Scientist: A tryptophan stands out among the many leucines and valines at this site on a Mor transcription activator family protein from Luteibacter.

The target sequence, possibly just one domain, is MKDDKSSIDTADMFGDDVSLDADKVIDSLKQLKSHHWEGNVGKLLKAVKWVLNKHLGPERAASLSPEVVMSAIDELGGHIVYWPKGEVIKRALRDIEIATDHFDRGCPIEQLVNRYKLTPQRIYTILAAQREIRRRSGPDLFGFGDGG

The starting minibinder is MTMRERLEALAGPRNAEVLERWIRRRARAFGRRYRRGQGAASDEPTPREMEVMSEAFFAIVATLVRQAQEEARQ

In silico complex, binder last:
């Protein structure tokens, strides 16, 4: 029978980078490669922002949540993040804004093309993905919590 | 319910221990960087900073693990 007390303070005795065990868990998470990373980053940003908002208020939550998510992606994404980390987050935020402009404010596709400098085909793809996310997630996930 | 208990329900007791350690290490590393940028007298995060950051990194882990579990069921 082995006790693990005080092993917390002496983790460096057997390998202070016990992240190798975390690597096996991270390998399981890599199966997310079969999904759109854009959808996952959006969910991650929302989840972190919600937690931080409860403790720090909306302004700090909005500024810190991308940094927290980027830190986790950097640690987790050896092969997943061969895109620049900032670009992934900027794209996810952009796509949420595009969906807000269209679905909540009635902005037509042509205006989105001009404002965001994307092709109509790309706008269409973004809106289709965002509509599916909204359908599965319910009405309060994107616009109203971050307004607070 | 404690974070360990939530992690055990999510991923089993062995994975929960590994994930909690990872969460704590990330929370501390992030908090140290944040405090350094703020000019704090000590780089060491306070207990409240550790709690808040640990919850933030837990939210990330829970999201990713649930996603992986949904894929495996399909």
């Amino acid at each position: 029978m082995k006790d693990d007390k005080s092993s917390i303070d002496t983790a460096d005795m057997f390998g202070d980078d016990v992240s190798l065990d975390a690597d096996k868990v991270i390998d399981s998470l890599k199966q997310l490669k079969s999904h759109h990373w854009e959808g996952n980053v959006g969910k991650l940003l929302k989840a972190v922002k919600w937690v931080l908002n409860k403790h720090l208020g909306p302004e700090r939550a909005a500024s810190l949540s991308p940094e927290v998510v980027m830190s986790a992606i950097d640690e987790l994404g050896g092969h997943i993040v061969y895109w620049p980390k900032g670009e992934v987050i900027k794209r996810a935020l952009r796509d949420i804004e595009i969906a807000t402009d269209h679905f909540d404010r009635g902005c037509p596709i042509e205006q989105l093309v001009n404002r965001y400098k994307l092709t109509p085909q790309r706008i269409y793809t973004i809106l289709a993905a965002q509509r599916e996310i909204r359908r599965r997630s319910g009405p309060d996930l994107f616009g109203f919590g971050d307004g607070g | 319910m404690t974070m360990r208990e939530r992690l055990e329900a999510l991923a089993g007791p062995r994975n929960a221990e590994v994930l909690e350690r990872w969460i704590r290490r990330r929370a501390r590393a992030f908090g140290r960087r944040y405090r350094r940028g703020q000019g704090a007298a000590s780089d060491e995060p306070t207990p409240r900073e550790m709690e808040v950051m640990s919850e933030a990194f837990f939210a990330i882990v829970a999201t990713l693990v649930r996603q992986a579990q949904e894929e495996a069921r399909q």

Colleague: That is target W37. All structures here, and all gains, losses and ties, are computed rather than measured.

Scientist: What about the binder mutations R26Y+E55L+F57Q? R26 forms a salt bridge with target E75, E55 grazes target V51, and F57 packs against target V68 and A72.

Colleague: Predicted affinity is lower, and the binder sits differently. Y26 meets target S71 and E75 and L55 meets target V51, but Q57 hardly reaches target V68. Losing the phenylalanine's nonpolar surface may contribute.

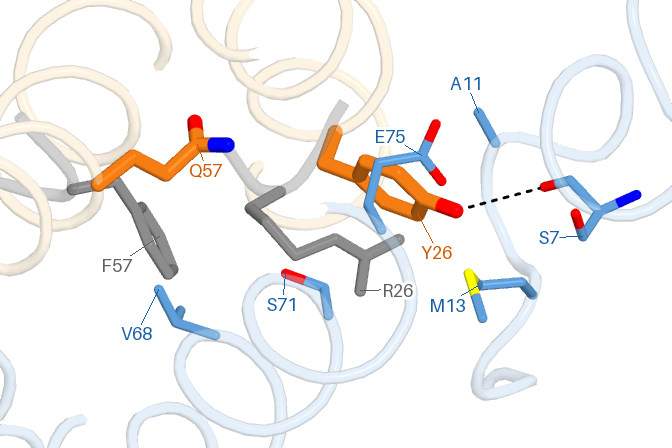
R26Y and F57Q near target V68, S71 and E75, with old side chains gray, new ones orange and target residues blue. Throughout, dashed lines are the polar contacts of just the one model drawn; only those that persist from model to model count as bonds in the text.

Scientist: And L19M+W22I+A59W? L19 brushes target V25, W22 lies against target E75 and L76, and A59 against target A47.

Colleague: Predicted affinity decreases sharply. The binder shifts, M19 and I22 make no lasting contact, and W59 only skims target W50 and V51. Isoleucine may lack tryptophan's reach.

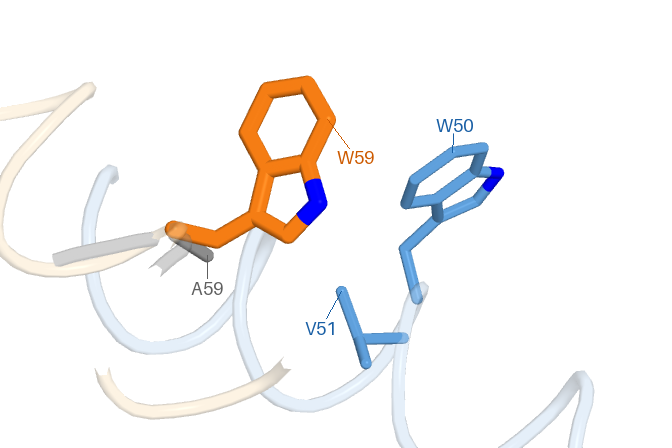
A59W near target W50 and V51.

Scientist: In V18A+R25Y, V18 grazes target D21 and A22, while R25 has no steady partner.

Colleague: Predicted affinity is about the same. In a shifted pose, A18 brushes target V25 and Y25 packs on target I8, apparently for no net gain.

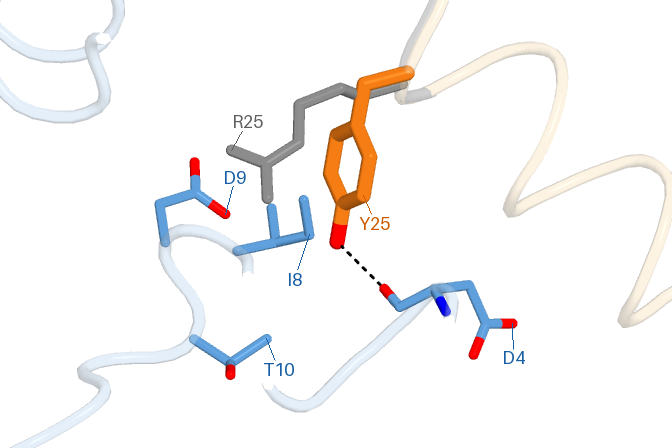
R25Y near target I8.

Scientist: How does M53Q+L64N fare? M53 lightly touches target L52, and L64 rests on target L29 and L44.

Colleague: It is far inferior by the score, with no reliable placement. Both mutations put polar amides where target leucines lie, which probably suits them poorly.

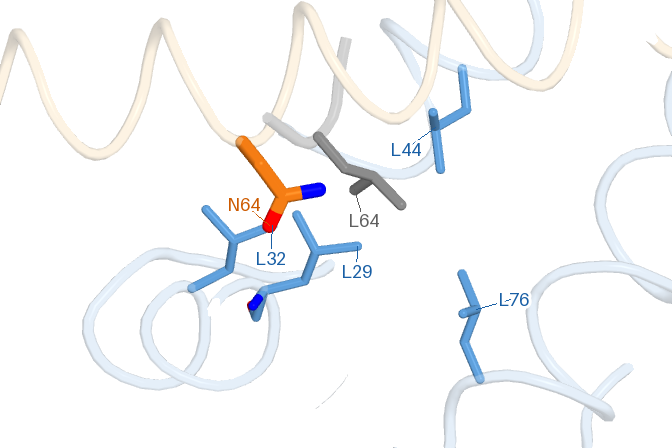
L64N overlaid on the earlier pose, near target L29, L32, L44 and L76.

Scientist: Consider E55Q+T63V. E55 is just in reach of target V51, and T63 contacts target L44.

Colleague: Predicted affinity hardly changes. The pose moves, Q55 hydrogen-bonds to target H55, and V63, similar in shape to threonine, keeps target L44.

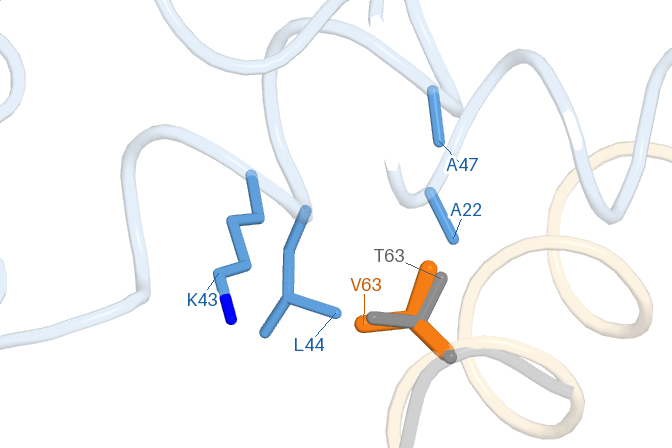
T63V near target K43, L44 and A47.

Scientist: What of V18N+W22I+E71Y? V18 skims target D21 and A22, W22 covers target E75 and L76, and E71 grazes target Q31.

Colleague: This design is expected to reduce affinity greatly. The binder moves, and none of the new residues holds a contact. W22I recurs in a large loss, implicating the tryptophan without isolating it.

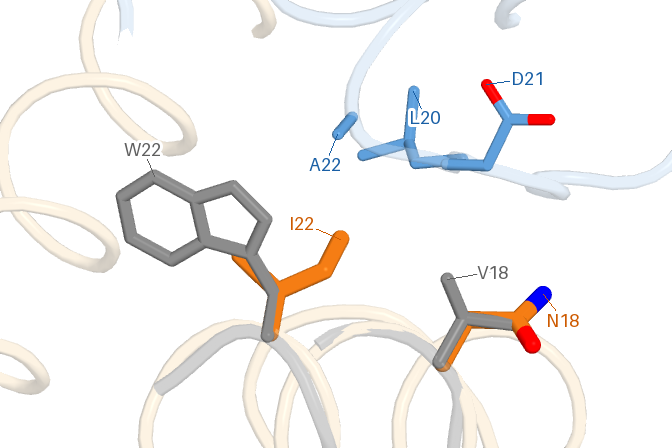
W22I and V18N, with target L20, D21 and A22.

Scientist: And A59L+Q67W? A59 sits on target A47, and Q67 brushes target N40 and K43.

Colleague: Predicted affinity decreases. Yet L59 adds target V51 and F144, and W67 meets target L32, H36, W37 and N40. As the pose shifts, binder L64 trades target L29 and L44 for W37, so the added bulk may displace useful packing.

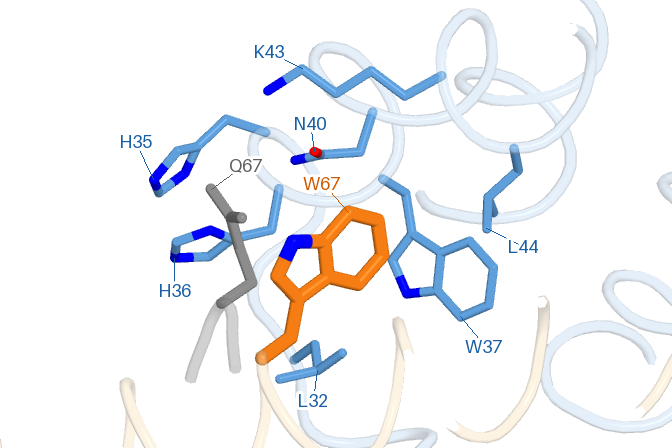
Q67W near target L32, H36, W37 and N40.

Scientist: R26Q+A68L changes the arginine paired with target E75 and an alanine that grazes target S28.

Colleague: Predicted affinity is higher, making this the current lead. Q26 still touches target E75 without the salt bridge, and L68 packs against target S28, L29 and L32, plausibly filling space that alanine leaves empty. In the shifted pose, binder W22 gains target I26, binder L64 gains target W37, and binder E71 hydrogen-bonds to target H36.

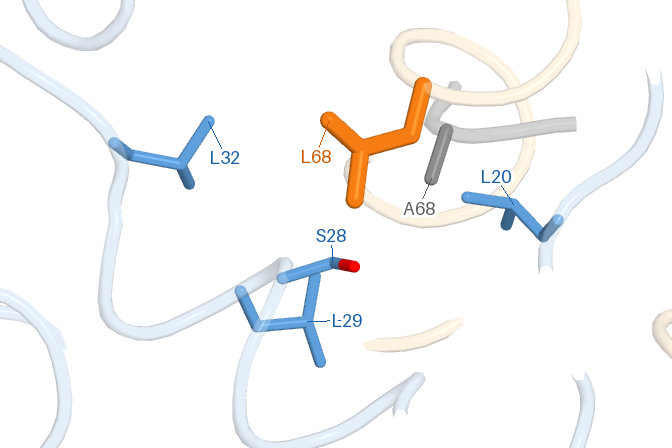
A68L near target L20, S28, L29 and L32.

Scientist: On that lead, what about V52S+M53R? V52 lies against target H55 and L56, and M53 brushes target L52.

Colleague: Predicted affinity is much lower, and the pose is uncertain. A hydroxyl and a charge likely fit this leucine-rich patch badly.

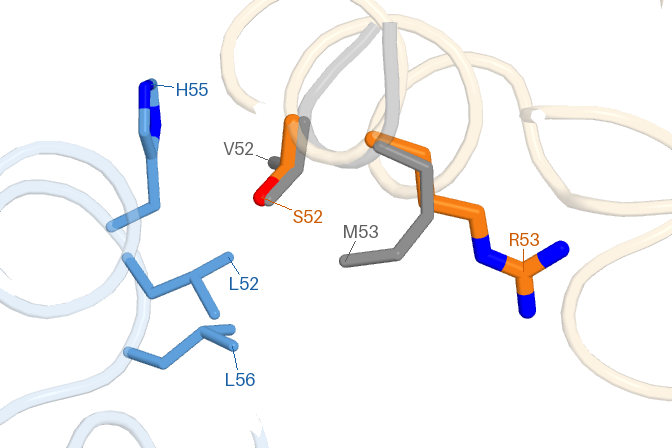
V52S and M53R overlaid on the earlier pose, near target L52, H55 and L56.

Scientist: Take R14Y+F30K+V65M. R14 and V65 graze target A22 and L29 respectively, and F30 spans target L64, E67, V68 and S71.

Colleague: Predicted affinity decreases steeply. The pose shifts, and Y14 and M65 find no steady partners. K30 forms a salt bridge with target E67 and a hydrogen bond with target S71, but these probably cannot replace the ring's packing on target L64 and V68.

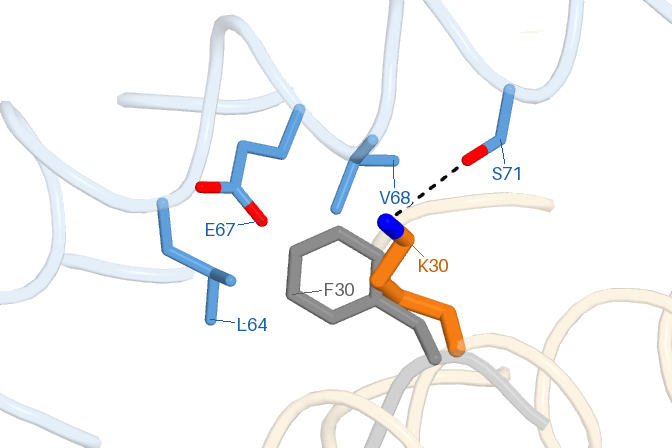
F30K near target L64, E67, V68 and S71.

Scientist: And N15A+T63V+E71D? N15 touches target V25, T63 meets target K43 and L44, and E71 hydrogen-bonds to target H36.

Colleague: This design is expected to enhance affinity and becomes the current lead. A15 packs on target A22, V63 on target N40 and L44, and D71 keeps the hydrogen bond. Alanine may favor the helix, but the contacts don't single out a cause, and T63V appeared earlier in a neutral design.

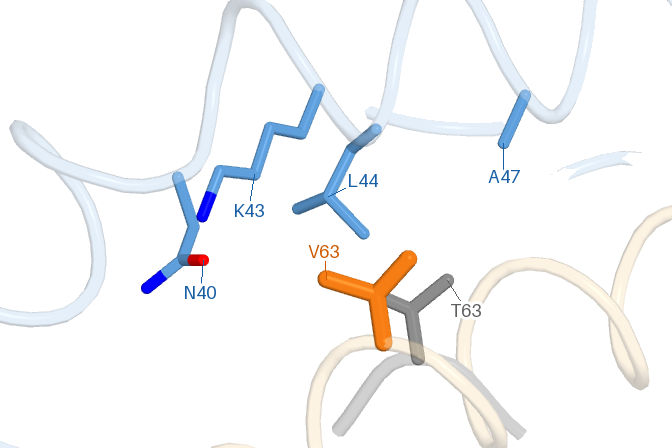
T63V near target N40, K43, L44 and A47.

Scientist: What does L68F+D71Y do? L68 now nestles among target L20, S28, L29 and L32, and D71 bonds to target H36.

Colleague: It is inferior to the current lead by the score. F68 retains only target S28, and Y71 merely brushes target H36. Rigid rings may fit these spots less well than leucine and a carboxylate.

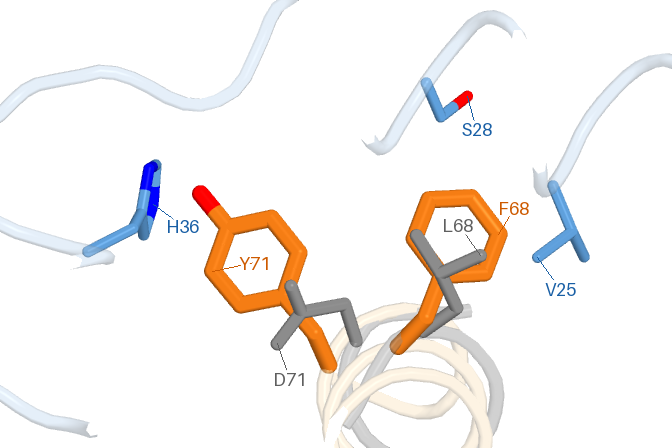
L68F and D71Y near target V25, S28 and H36.

Scientist: In W22V+Q67N, W22 packs on target I26, E75 and L76, and Q67 hydrogen-bonds to target N40.

Colleague: Predicted affinity is far lower, with no dependable pose. Both side chains shorten, and valine, like isoleucine, probably cannot cover the tryptophan's patch.

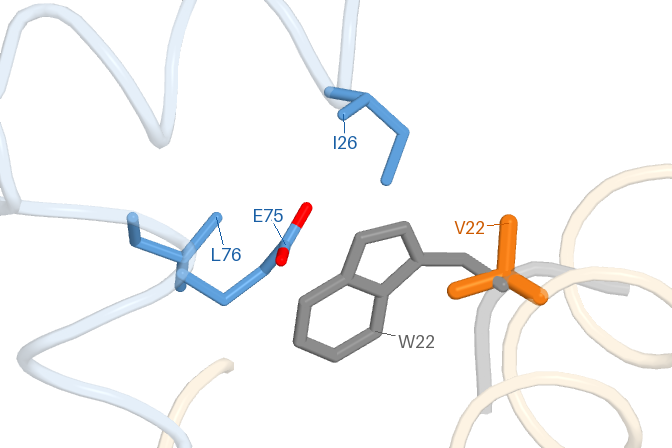
W22V overlaid on the earlier pose, near target I26, E75 and L76.

Scientist: How about F30K+V63E? F30 covers target L64, E67, V68 and S71, and V63 touches target N40 and L44.

Colleague: A large decrease in affinity is predicted, and the binder cannot be placed with confidence. Both mutations bring charges to partly nonpolar surfaces, where shedding water is likely costly.

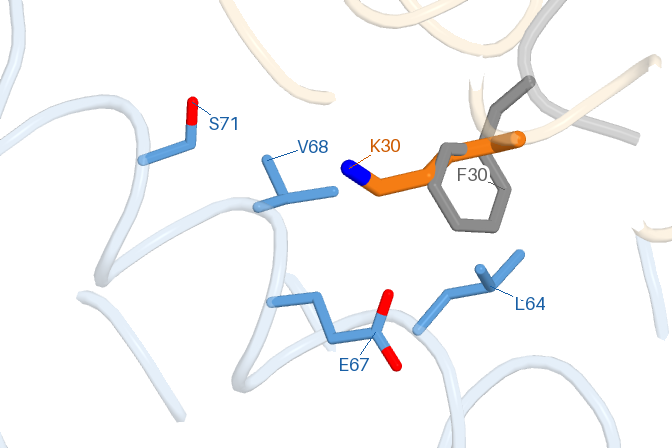
F30K near target L64, E67, V68 and S71.

Scientist: And L19Y+Y34R? L19 rests on target V25, and Y34 on target L64.

Colleague: That design is greatly inferior by the score. Y19 moves to target L76 and R34 to target L56, while binder V18 loses target V25 and binder W22 loses target I26. The larger residue at 19 may push its helix out of place.

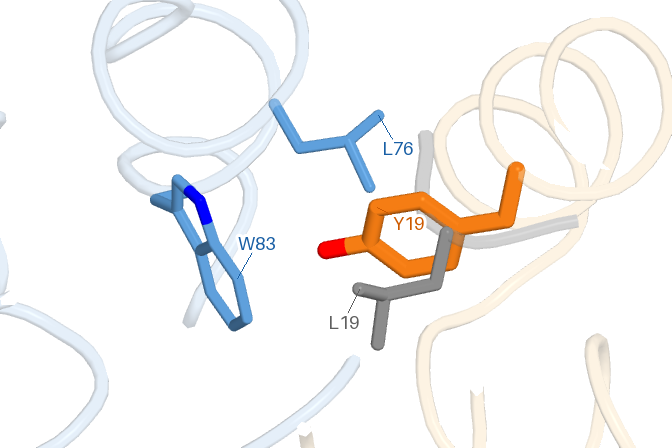
L19Y near target L76 and W83.

Scientist: R14K+L19Y changes that same leucine on target V25, along with R14, which forms a salt bridge with target D23.

Colleague: Predicted affinity is much lower, in a different pose. K14 holds no contact, and Y19 again lands on target L76. That makes tyrosine suspect, though the lost salt bridge could also matter.

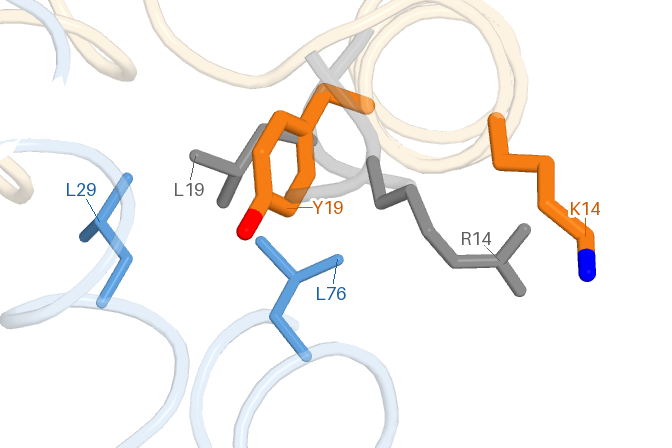
L19Y and R14K, with target L29 and L76.

Scientist: What about G31L+A62I+D71E? G31 and A62 have no steady target contacts, and D71 bonds to target H36.

Colleague: Predicted affinity is essentially unchanged, so the current lead stays. L31 and I62 still don't engage the target, while E71 keeps the hydrogen bond and packs on target H36. Either acid seems to serve.

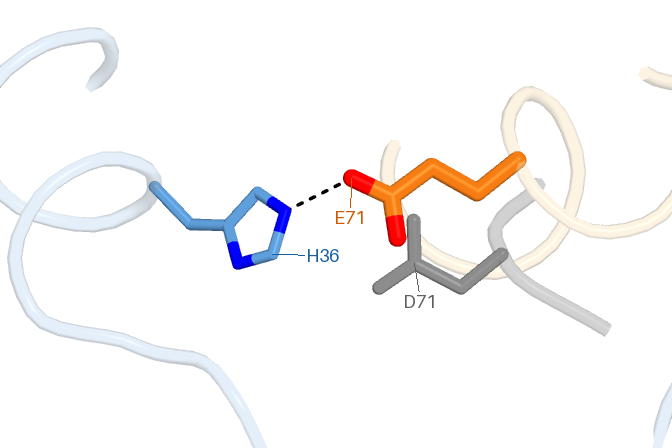
D71E beside target H36.

Scientist: Which design is best overall?

Colleague: The one carrying N15A+R26Q+T63V+A68L+E71D. Its predicted affinity is far higher than the starting design's, and its modelled interface is confident.

Its sequence is MTMRERLEALAGPRAAEVLERWIRRQARAFGRRYRRGQGAASDEPTPREMEVMSEAFFAIVAVLVRQLQEDARQ

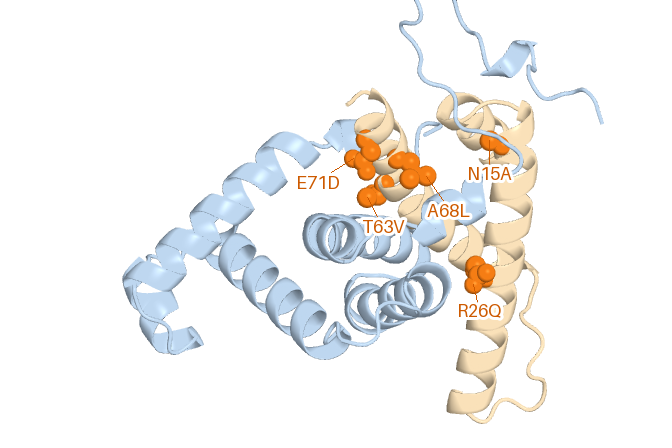
The final complex, with the target pale blue, the binder pale orange and side chains that differ from the start as orange spheres.

Scientist: So what does this target want from a binder?

Colleague: The predictions favor well-fitted nonpolar packing from two helices, though mutations always come in groups, so individual roles are inferred. One helix offers large aromatics, W22 against target I26, E75 and L76, and F30 against target L64 and V68, with L19 on target V25. The other offers V52 by target H55 and L56, F57 on target V68, I60 on target L44, V48, V68 and A72, L64 by target W37 and L44, and L68 among target L20, L29 and L32.

Polar links accompany this core: binder R14 to target D23, binder Q67 to target N40, and an acid at binder 71 to target H36. The salt bridge to target E75 appears dispensable. On the binder, the predictions argue against shrinking W22, putting polar or charged residues at 30, 52, 53, 57 or 64, and adding bulky rings at 19, 59, 67, 68 or 71.